# Antibody design against an ester cyclase

The starting design is an antibody Fv against an ester cyclase from Caldilineaceae.

Target: MSIERTRTVMNRYWSADHGDVSMLADDVVFTLMPTGQESHGPEAVLNTLNEFYRAAFDAGVEPRMTIFDDGHAVFEGTFVGRHVGEFAGIPATGKTVHVPICIIYDVEDEQIKRARVYFELPVLMQQLTATTLPV

Starting design: VH: EVQLVESGGGLVKPGGSLKLSCAASGFTFSDEWMSWVRQSPEKRLEWVAEVLPDGVNTYYPDTLTGRFTISRDNAKNTLYLEMTSLRSEDTAMYYCASGKGGFDYWGQGTLVTVSA VL: DIVMTQSPSSLAVSVGEKVTMSCRSSQSFVFPFGPGNPVAWFQQKPGQSPKMLIYWVSKRHSGVPDRFTGSGSGTDFTLTISSVQAEDLAVYYCKQSLVPITFGGGTKLEIK

Structure prediction before any mutation:
Amino acid sequence: MSIERTRTVMNRYWSADHGDVSMLADDVVFTLMPTGQESHGPEAVLNTLNEFYRAAFDAGVEPRMTIFDDGHAVFEGTFVGRHVGEFAGIPATGKTVHVPICIIYDVEDEQIKRARVYFELPVLMQQLTATTLPV
Amino acid sequence: EVQLVESGGGLVKPGGSLKLSCAASGFTFSDEWMSWVRQSPEKRLEWVAEVLPDGVNTYYPDTLTGRFTISRDNAKNTLYLEMTSLRSEDTAMYYCASGKGGFDYWGQGTLVTVSA
Amino acid sequence: DIVMTQSPSSLAVSVGEKVTMSCRSSQSFVFPFGPGNPVAWFQQKPGQSPKMLIYWVSKRHSGVPDRFTGSGSGTDFTLTISSVQAEDLAVYYCKQSLVPITFGGGTKLEIK
Repeated sequence: MSIERTRTVMNRYWSADHGDVSMLADDVVFTLMPTGQESHGPEAVLNTLNEFYRAAFDAGVEPRMTIFDDGHAVFEGTFVGRHVGEFAGIPATGKTVHVPICIIYDVEDEQIKRARVYFELPVLMQQLTATTLPV
Repeated sequence: EVQLVESGGGLVKPGGSLKLSCAASGFTFSDEWMSWVRQSPEKRLEWVAEVLPDGVNTYYPDTLTGRFTISRDNAKNTLYLEMTSLRSEDTAMYYCASGKGGFDYWGQGTLVTVSA
Repeated sequence: DIVMTQSPSSLAVSVGEKVTMSCRSSQSFVFPFGPGNPVAWFQQKPGQSPKMLIYWVSKRHSGVPDRFTGSGSGTDFTLTISSVQAEDLAVYYCKQSLVPITFGGGTKLEIK
């Protein structure tokens, strides 16, 4: 996979509607690195994404940087959203969260084969449970 | 049919206080996120306060924190806004709105005029 | 606070014409897989309360005619009316839903 072909696959993925998962490999695995949770296959990946971006949080990502190499991509940004549904046993609070994220993608045969999602879960949990103004 | 009916507006002097009410019907009030939104004479919309269904989680813009208090009585299907230390810039039409930050439904508004 | 900037402040068109108005946010939000950030559009007819037209950038609220279309990503969002009708005379507001919730300054649509 060339850098330019990797960039094309990733730009298509990042701009796609949630319903278009054609760039995900049939055996794709997304791993939530703080917990070790794996989502296997495009349907499971889509369900996980909908959980974070629509069901538990009404959220998007503020991009900071992308890096491309032959068959690999890195996305760095901030997960930004409102806590609108149950997450980790915590009912909706309405709090706005800002959580730095970094995602490493492996791309083979014009498809995403793996993603490893890094963030600090304690940072998210502190923002959901804090009762005082940030200092 | 969803209905939101605001009341309690009027003329008040600077530094004064006022409590607005919003009577809700046509939906399960205790399940809904509720907000107050105001519209200035210049037609600018400004979010004022939000309360979640539990009546505990409340949110305000920083400029209004400490002066305005949102509350709800789920048994009476009623939303409240208590305003204190009123200023001329608080003159606006105050709307009650429902929905998770979406403001799917709005009342007709109640006018608050702060003038010497 | 996220500032929502609308343009133009007003415009006038004839019935049947296409209208496009814009809303720009001071903070970029990209849902990496399409619309999903918390941008909504409201219509306020003269003497009425605002009514929701569009939520999640592009989803029409119940009962909203197909001629209303929302689009955009990142910082730039648009509301398009494909064939303006006389009843579309209103002020249109965009809004983002992160706390503190903020509205754009509005675009006044007049019918010639």

H: and L: mark heavy- and light-chain residues, numbered sequentially along each chain; unprefixed residues belong to the target. All structures and outcomes here come from computer predictions of the interface, not from measurement.

CDR-L1 lies against the target's helices, with L:Phe33 on Tyr13 and Leu49, and L:Phe31 on Tyr53 and Arg54. In CDR-L3, L:Leu98 and L:Val99 rest on strand residues Gly81 and Arg82. H:Glu50 forms a salt bridge with Arg82, while H:Trp33 covers Val84 and Gly94.

## Round 1

Is L:L98I/L:V99K predicted to strengthen or weaken binding?

Result: Predicted to weaken it greatly. L:Leu98 sat on Gly81, and L:Val99 lay against Arg82 while hydrogen-bonding to Thr96 through its backbone. The variant has no reliable placement. Lysine may be repelled by Arg82, but the two swaps cannot be separated.

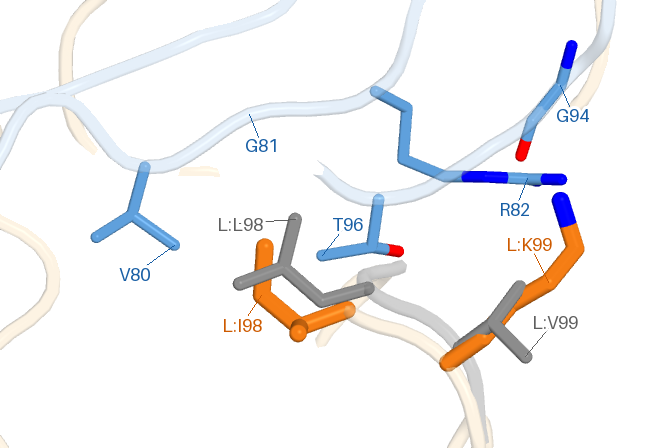
L:L98I/L:V99K overlaid on the earlier pose near Gly81, Arg82 and Thr96, with old side chains gray, new ones orange and target residues blue. In every panel, a dashed line is a polar contact in that particular model; a bond that most other predictions lack is treated as absent in the text.

## Round 2

Is the H:T58K variant predicted to bind more weakly or more strongly than the running best?

Result: Much more weakly, the prediction says. H:Thr58, in CDR-H2, has no consistent target contact, yet lysine there leaves the binding position uncertain. The contacts do not explain why.

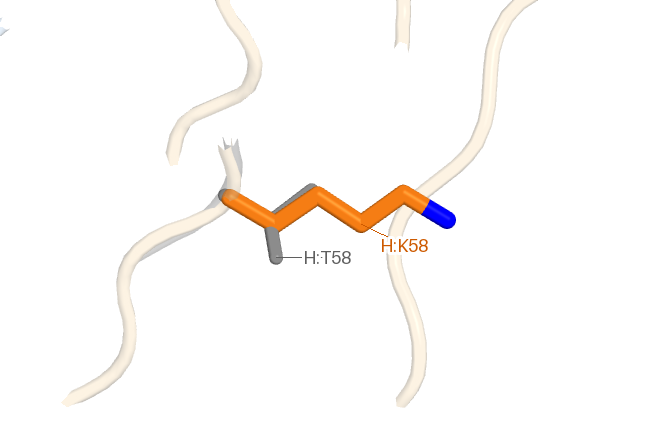
H:T58K overlaid on the earlier pose, with no target residue close enough to draw.

## Round 3

Would L:L98E tighten or loosen the modelled grip?

Result: Loosen it sharply, as modelled. Leucine's fit against Gly81 gives way to an unsettled complex. Glycine offers no side chain to pair with, so glutamate's charge may be stranded.

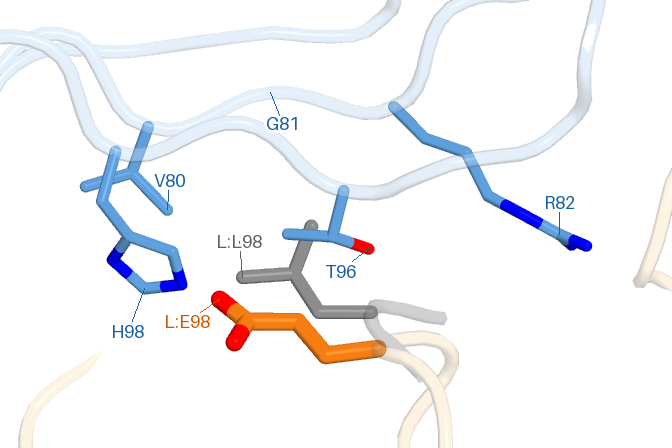
L:L98E near Val80, Gly81, Arg82 and Thr96.

## Round 4

Is L:N37G/L:V99L a downgrade from the running best?

Result: No, a predicted upgrade, and it becomes the running best. L:Gly37, in CDR-L1, grazes Asp58, where asparagine had no stable contact. L:Leu99 keeps valine's hold on Arg82 and Thr96. Hydrogen bonds from H:Tyr59 to Lys95 and L:Gly34 to Ala16 disappear. Added loop flexibility or leucine's reach might help, but the contacts credit neither swap.

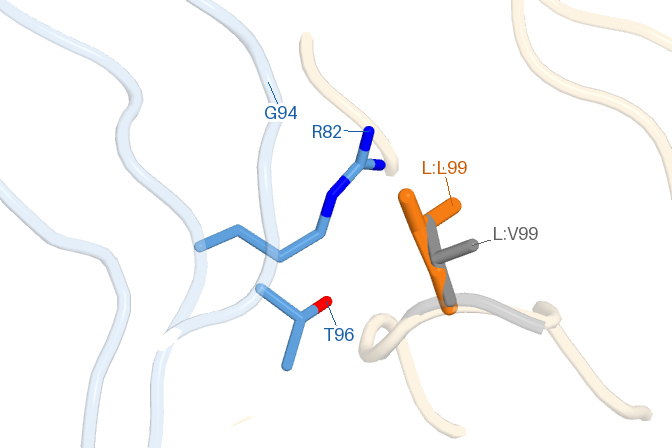
L:V99L near Arg82, Gly94 and Thr96.

## Round 5

How does H:K100V/L:S28M affect predicted affinity?

Result: There is no discernible predicted effect, so neither swap is kept. In CDR-H3, valine still touches Val84 but lacks lysine's hydrogen bond to that backbone. L:Met28 settles on Pro63, which serine only brushed. A loss and a gain may cancel.

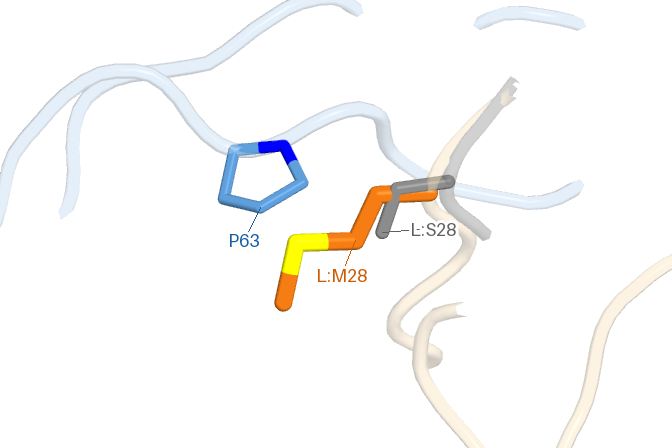
L:S28M beside Pro63.

## Round 6

Is H:W33L expected to strengthen or weaken binding?

Result: Expected to weaken it severely. Tryptophan in CDR-H1 spans Val84 and Gly94; with leucine, no dependable arrangement emerges. The smaller side chain probably cannot replace that broad, flat ring.

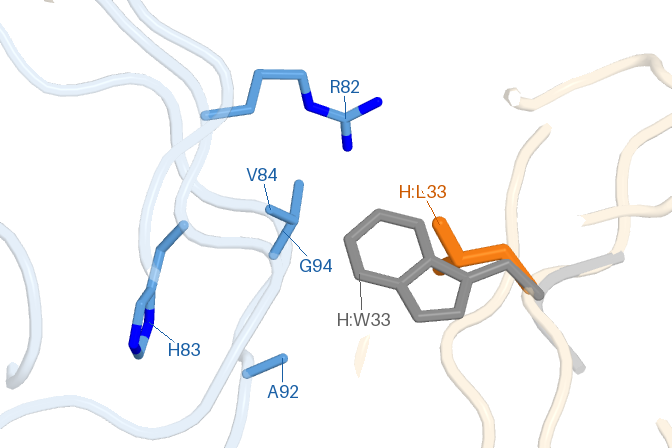
H:W33L overlaid on the earlier pose near Val84 and Gly94.

## Round 7

Is the L:F29W/L:L99I variant expected to bind more weakly or more strongly than the running best?

Result: Far more weakly, as predicted. L:Phe29 only skimmed Val61, while L:Leu99 engaged Arg82 and Thr96. The variant cannot be placed with confidence. Tryptophan's bulk or isoleucine's shape could be responsible, though the similarly branched valine was tolerated at L:99.

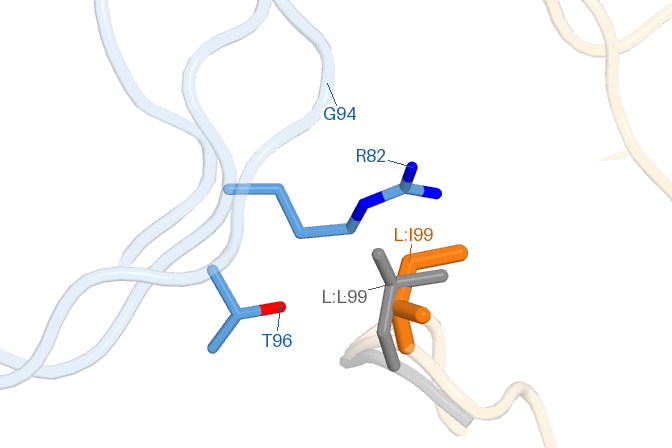
L:L99I overlaid on the earlier pose near Arg82 and Thr96.

## Round 8

Would L:L99Y tighten or loosen the predicted grip?

Result: Loosen it greatly, by prediction. Leucine fitted between Arg82 and Thr96, but tyrosine yields no convincing complex. The site appears too tight for a ring.

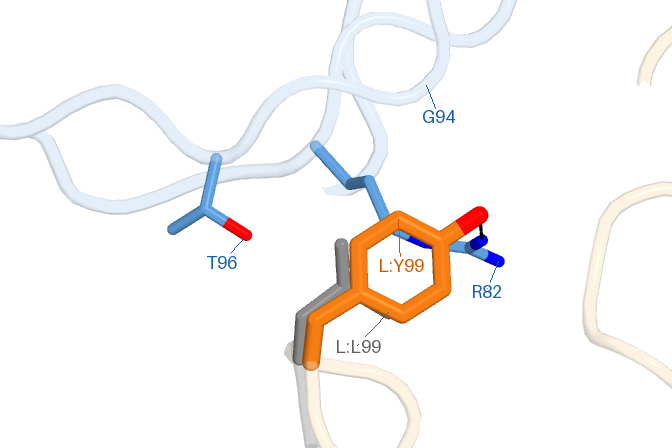
L:L99Y near Arg82, Gly94 and Thr96.

## Round 9

Should H:G101V/L:L99K count as a downgrade?

Result: Yes, a large predicted downgrade. H:Gly101 lightly touched Arg82 and L:Leu99 leaned on it; now the antibody's position is unclear. Valine may crowd the arginine, and lysine may repel it. Both lysine variants at L:99 fare badly, though each carries another swap.

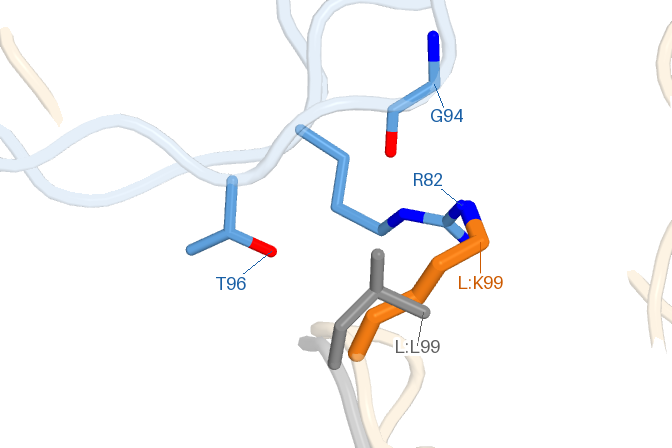
L:L99K overlaid on the earlier pose near Arg82 and Thr96.

## Round 10

What does L:L98M/L:L99E do to computed affinity?

Result: Predicted affinity decreases. Methionine keeps L:Leu98's contacts with Val80 and Gly81 but loses Thr96. L:Glu99 retains the backbone hydrogen bond to Thr96, yet leaves Arg82 and forms no salt bridge. L:Phe31 gains Gly60. Nonpolar fit seems more useful here than opposite charge, although neither swap is isolated.

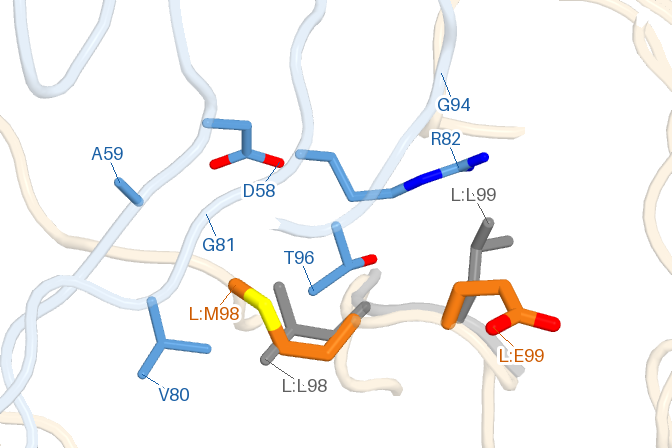
L:L98M/L:L99E near Val80, Gly81, Arg82 and Thr96.

## Round 11

Is H:W33V/H:K100V predicted to strengthen or weaken binding?

Result: Predicted to weaken it greatly. Both original residues contacted Val84, and the variant finds no trustworthy placement. Since H:K100V was tolerated alongside another swap in round 5, and H:W33L alone was damaging, losing tryptophan is the likelier cause.

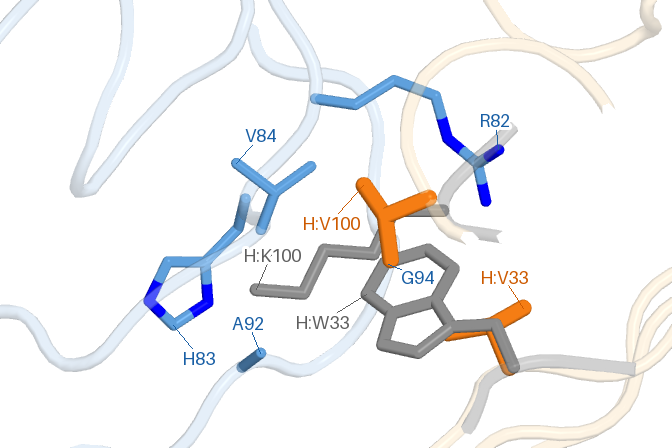
H:W33V/H:K100V overlaid on the earlier pose near Val84 and Gly94.

## Round 12

Is the L:P35L variant predicted to bind more weakly or more strongly than the running best?

Result: Much more strongly, as computed, making it the running best. Proline only grazed Ala16, His18 and Arg54. Leucine nestles against Leu49 and Tyr53, and its backbone hydrogen-bonds to Arg54. Nearby, L:Val30 gains Trp14 and L:Pro32 gains Tyr13, while L:Phe31 trades Tyr53 and Arg54 for Gly60. Leucine probably covers the hydrophobic helix surface while freeing the loop to resettle.

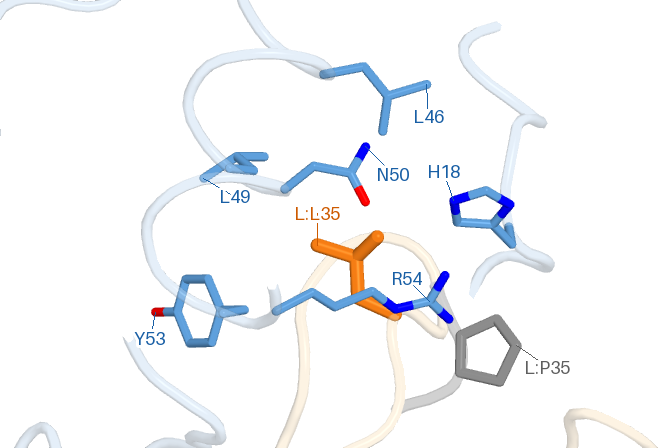
L:P35L near Leu49, Tyr53 and Arg54, with the old binder overlaid on the new pose.

## Round 13

Would L:F31Y/L:F33L tighten or loosen the modelled grip?

Result: Tighten it, in the prediction, and both swaps carry forward. L:Tyr31 leaves Gly60 and just brushes Trp14. L:Leu33 keeps phenylalanine's contacts with Tyr13, Val21, Met23, Leu46 and Leu49, plus the backbone hydrogen bond to Tyr13. It gives up Asp20, Leu24 and a backbone bond to His18. Leucine may fit this hydrophobic pocket more comfortably, but either swap could supply the gain.

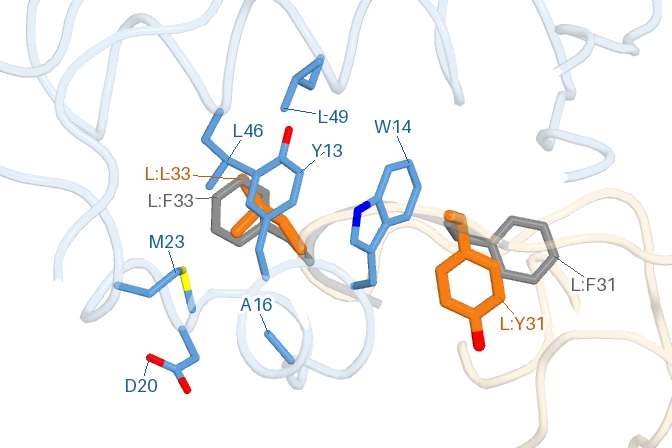
L:F31Y/L:F33L near Tyr13, Trp14, Met23, Leu46 and Leu49.

## Round 14

Is L:L33Y a downgrade from the running best?

Result: Yes, a steep one in predicted binding. Tyrosine stays in the pocket and reaches Ala16 and Asp20, but loses Val21 and the backbone bond to Tyr13. L:Pro32 slips off Leu49 and L:Leu35 off Asn50, despite new contacts for L:Tyr31 and H:Tyr59. Phenylalanine was accommodated earlier, so the polar hydroxyl is a plausible culprit.

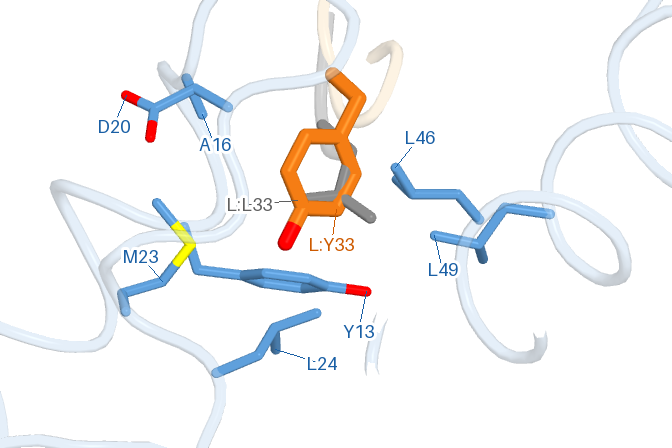
L:L33Y near Tyr13, Asp20, Met23, Leu46 and Leu49.

## Round 15

How does L:L98H affect predicted affinity?

Result: Modelled affinity decreases. Of leucine's partners Val80, Gly81 and Thr96, histidine keeps only Val80. L:Leu99 loses its hydrogen bond to Thr96 and L:Leu35 leaves His18, although H:Tyr59 regains its bond to Lys95. The flat, polar ring seems to suit this patch less well.

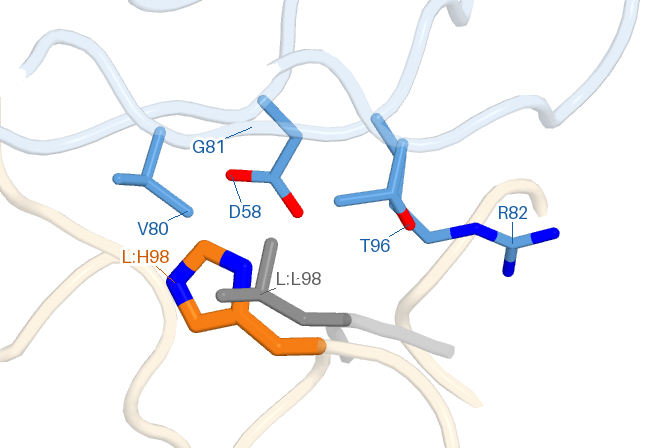
L:L98H near Val80, Gly81 and Thr96.

## The overall best

The round 13 design, carrying L:F31Y/L:F33L/L:P35L/L:N37G/L:V99L, is predicted to bind far better than the start, with a confidently modelled interface.

Final design: VH: EVQLVESGGGLVKPGGSLKLSCAASGFTFSDEWMSWVRQSPEKRLEWVAEVLPDGVNTYYPDTLTGRFTISRDNAKNTLYLEMTSLRSEDTAMYYCASGKGGFDYWGQGTLVTVSA VL: DIVMTQSPSSLAVSVGEKVTMSCRSSQSFVYPLGLGGPVAWFQQKPGQSPKMLIYWVSKRHSGVPDRFTGSGSGTDFTLTISSVQAEDLAVYYCKQSLLPITFGGGTKLEIK

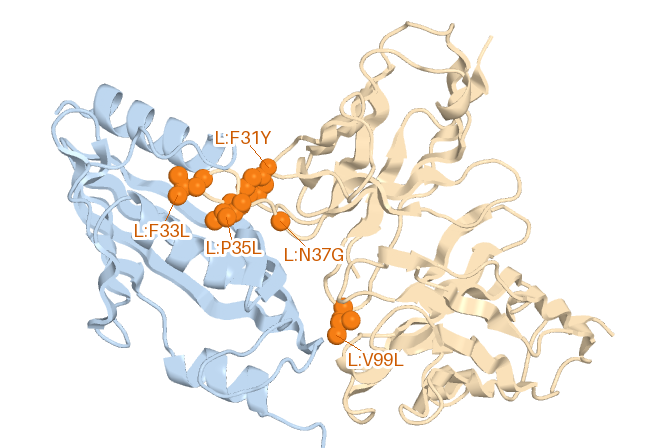
The final complex, with the target pale blue, the binder pale orange and side chains that differ from the start as orange spheres.

## What the target wants

The predictions favor nonpolar CDR-L1 side chains against the helices. Leucine at L:35, covering Leu49 and Tyr53, is the clearest single gain. Leucine also suits L:33, in the pocket lined by Tyr13, Val21, Met23, Leu46 and Leu49.

Along the strands, they favor leucine at L:98 over Val80, Gly81 and Thr96, and a modest aliphatic residue, leucine or valine, at L:99 beside Arg82. H:33 appears to need tryptophan's broad ring over Val84 and Gly94. The H:Glu50 salt bridge to Arg82 persists, though no swap tests it.

They argue against tyrosine at L:33 or L:99, glutamate or histidine at L:98, smaller aliphatic residues at H:33 and lysine at H:58. Charge at L:99 also looks unfavorable, on the evidence of paired swaps alone.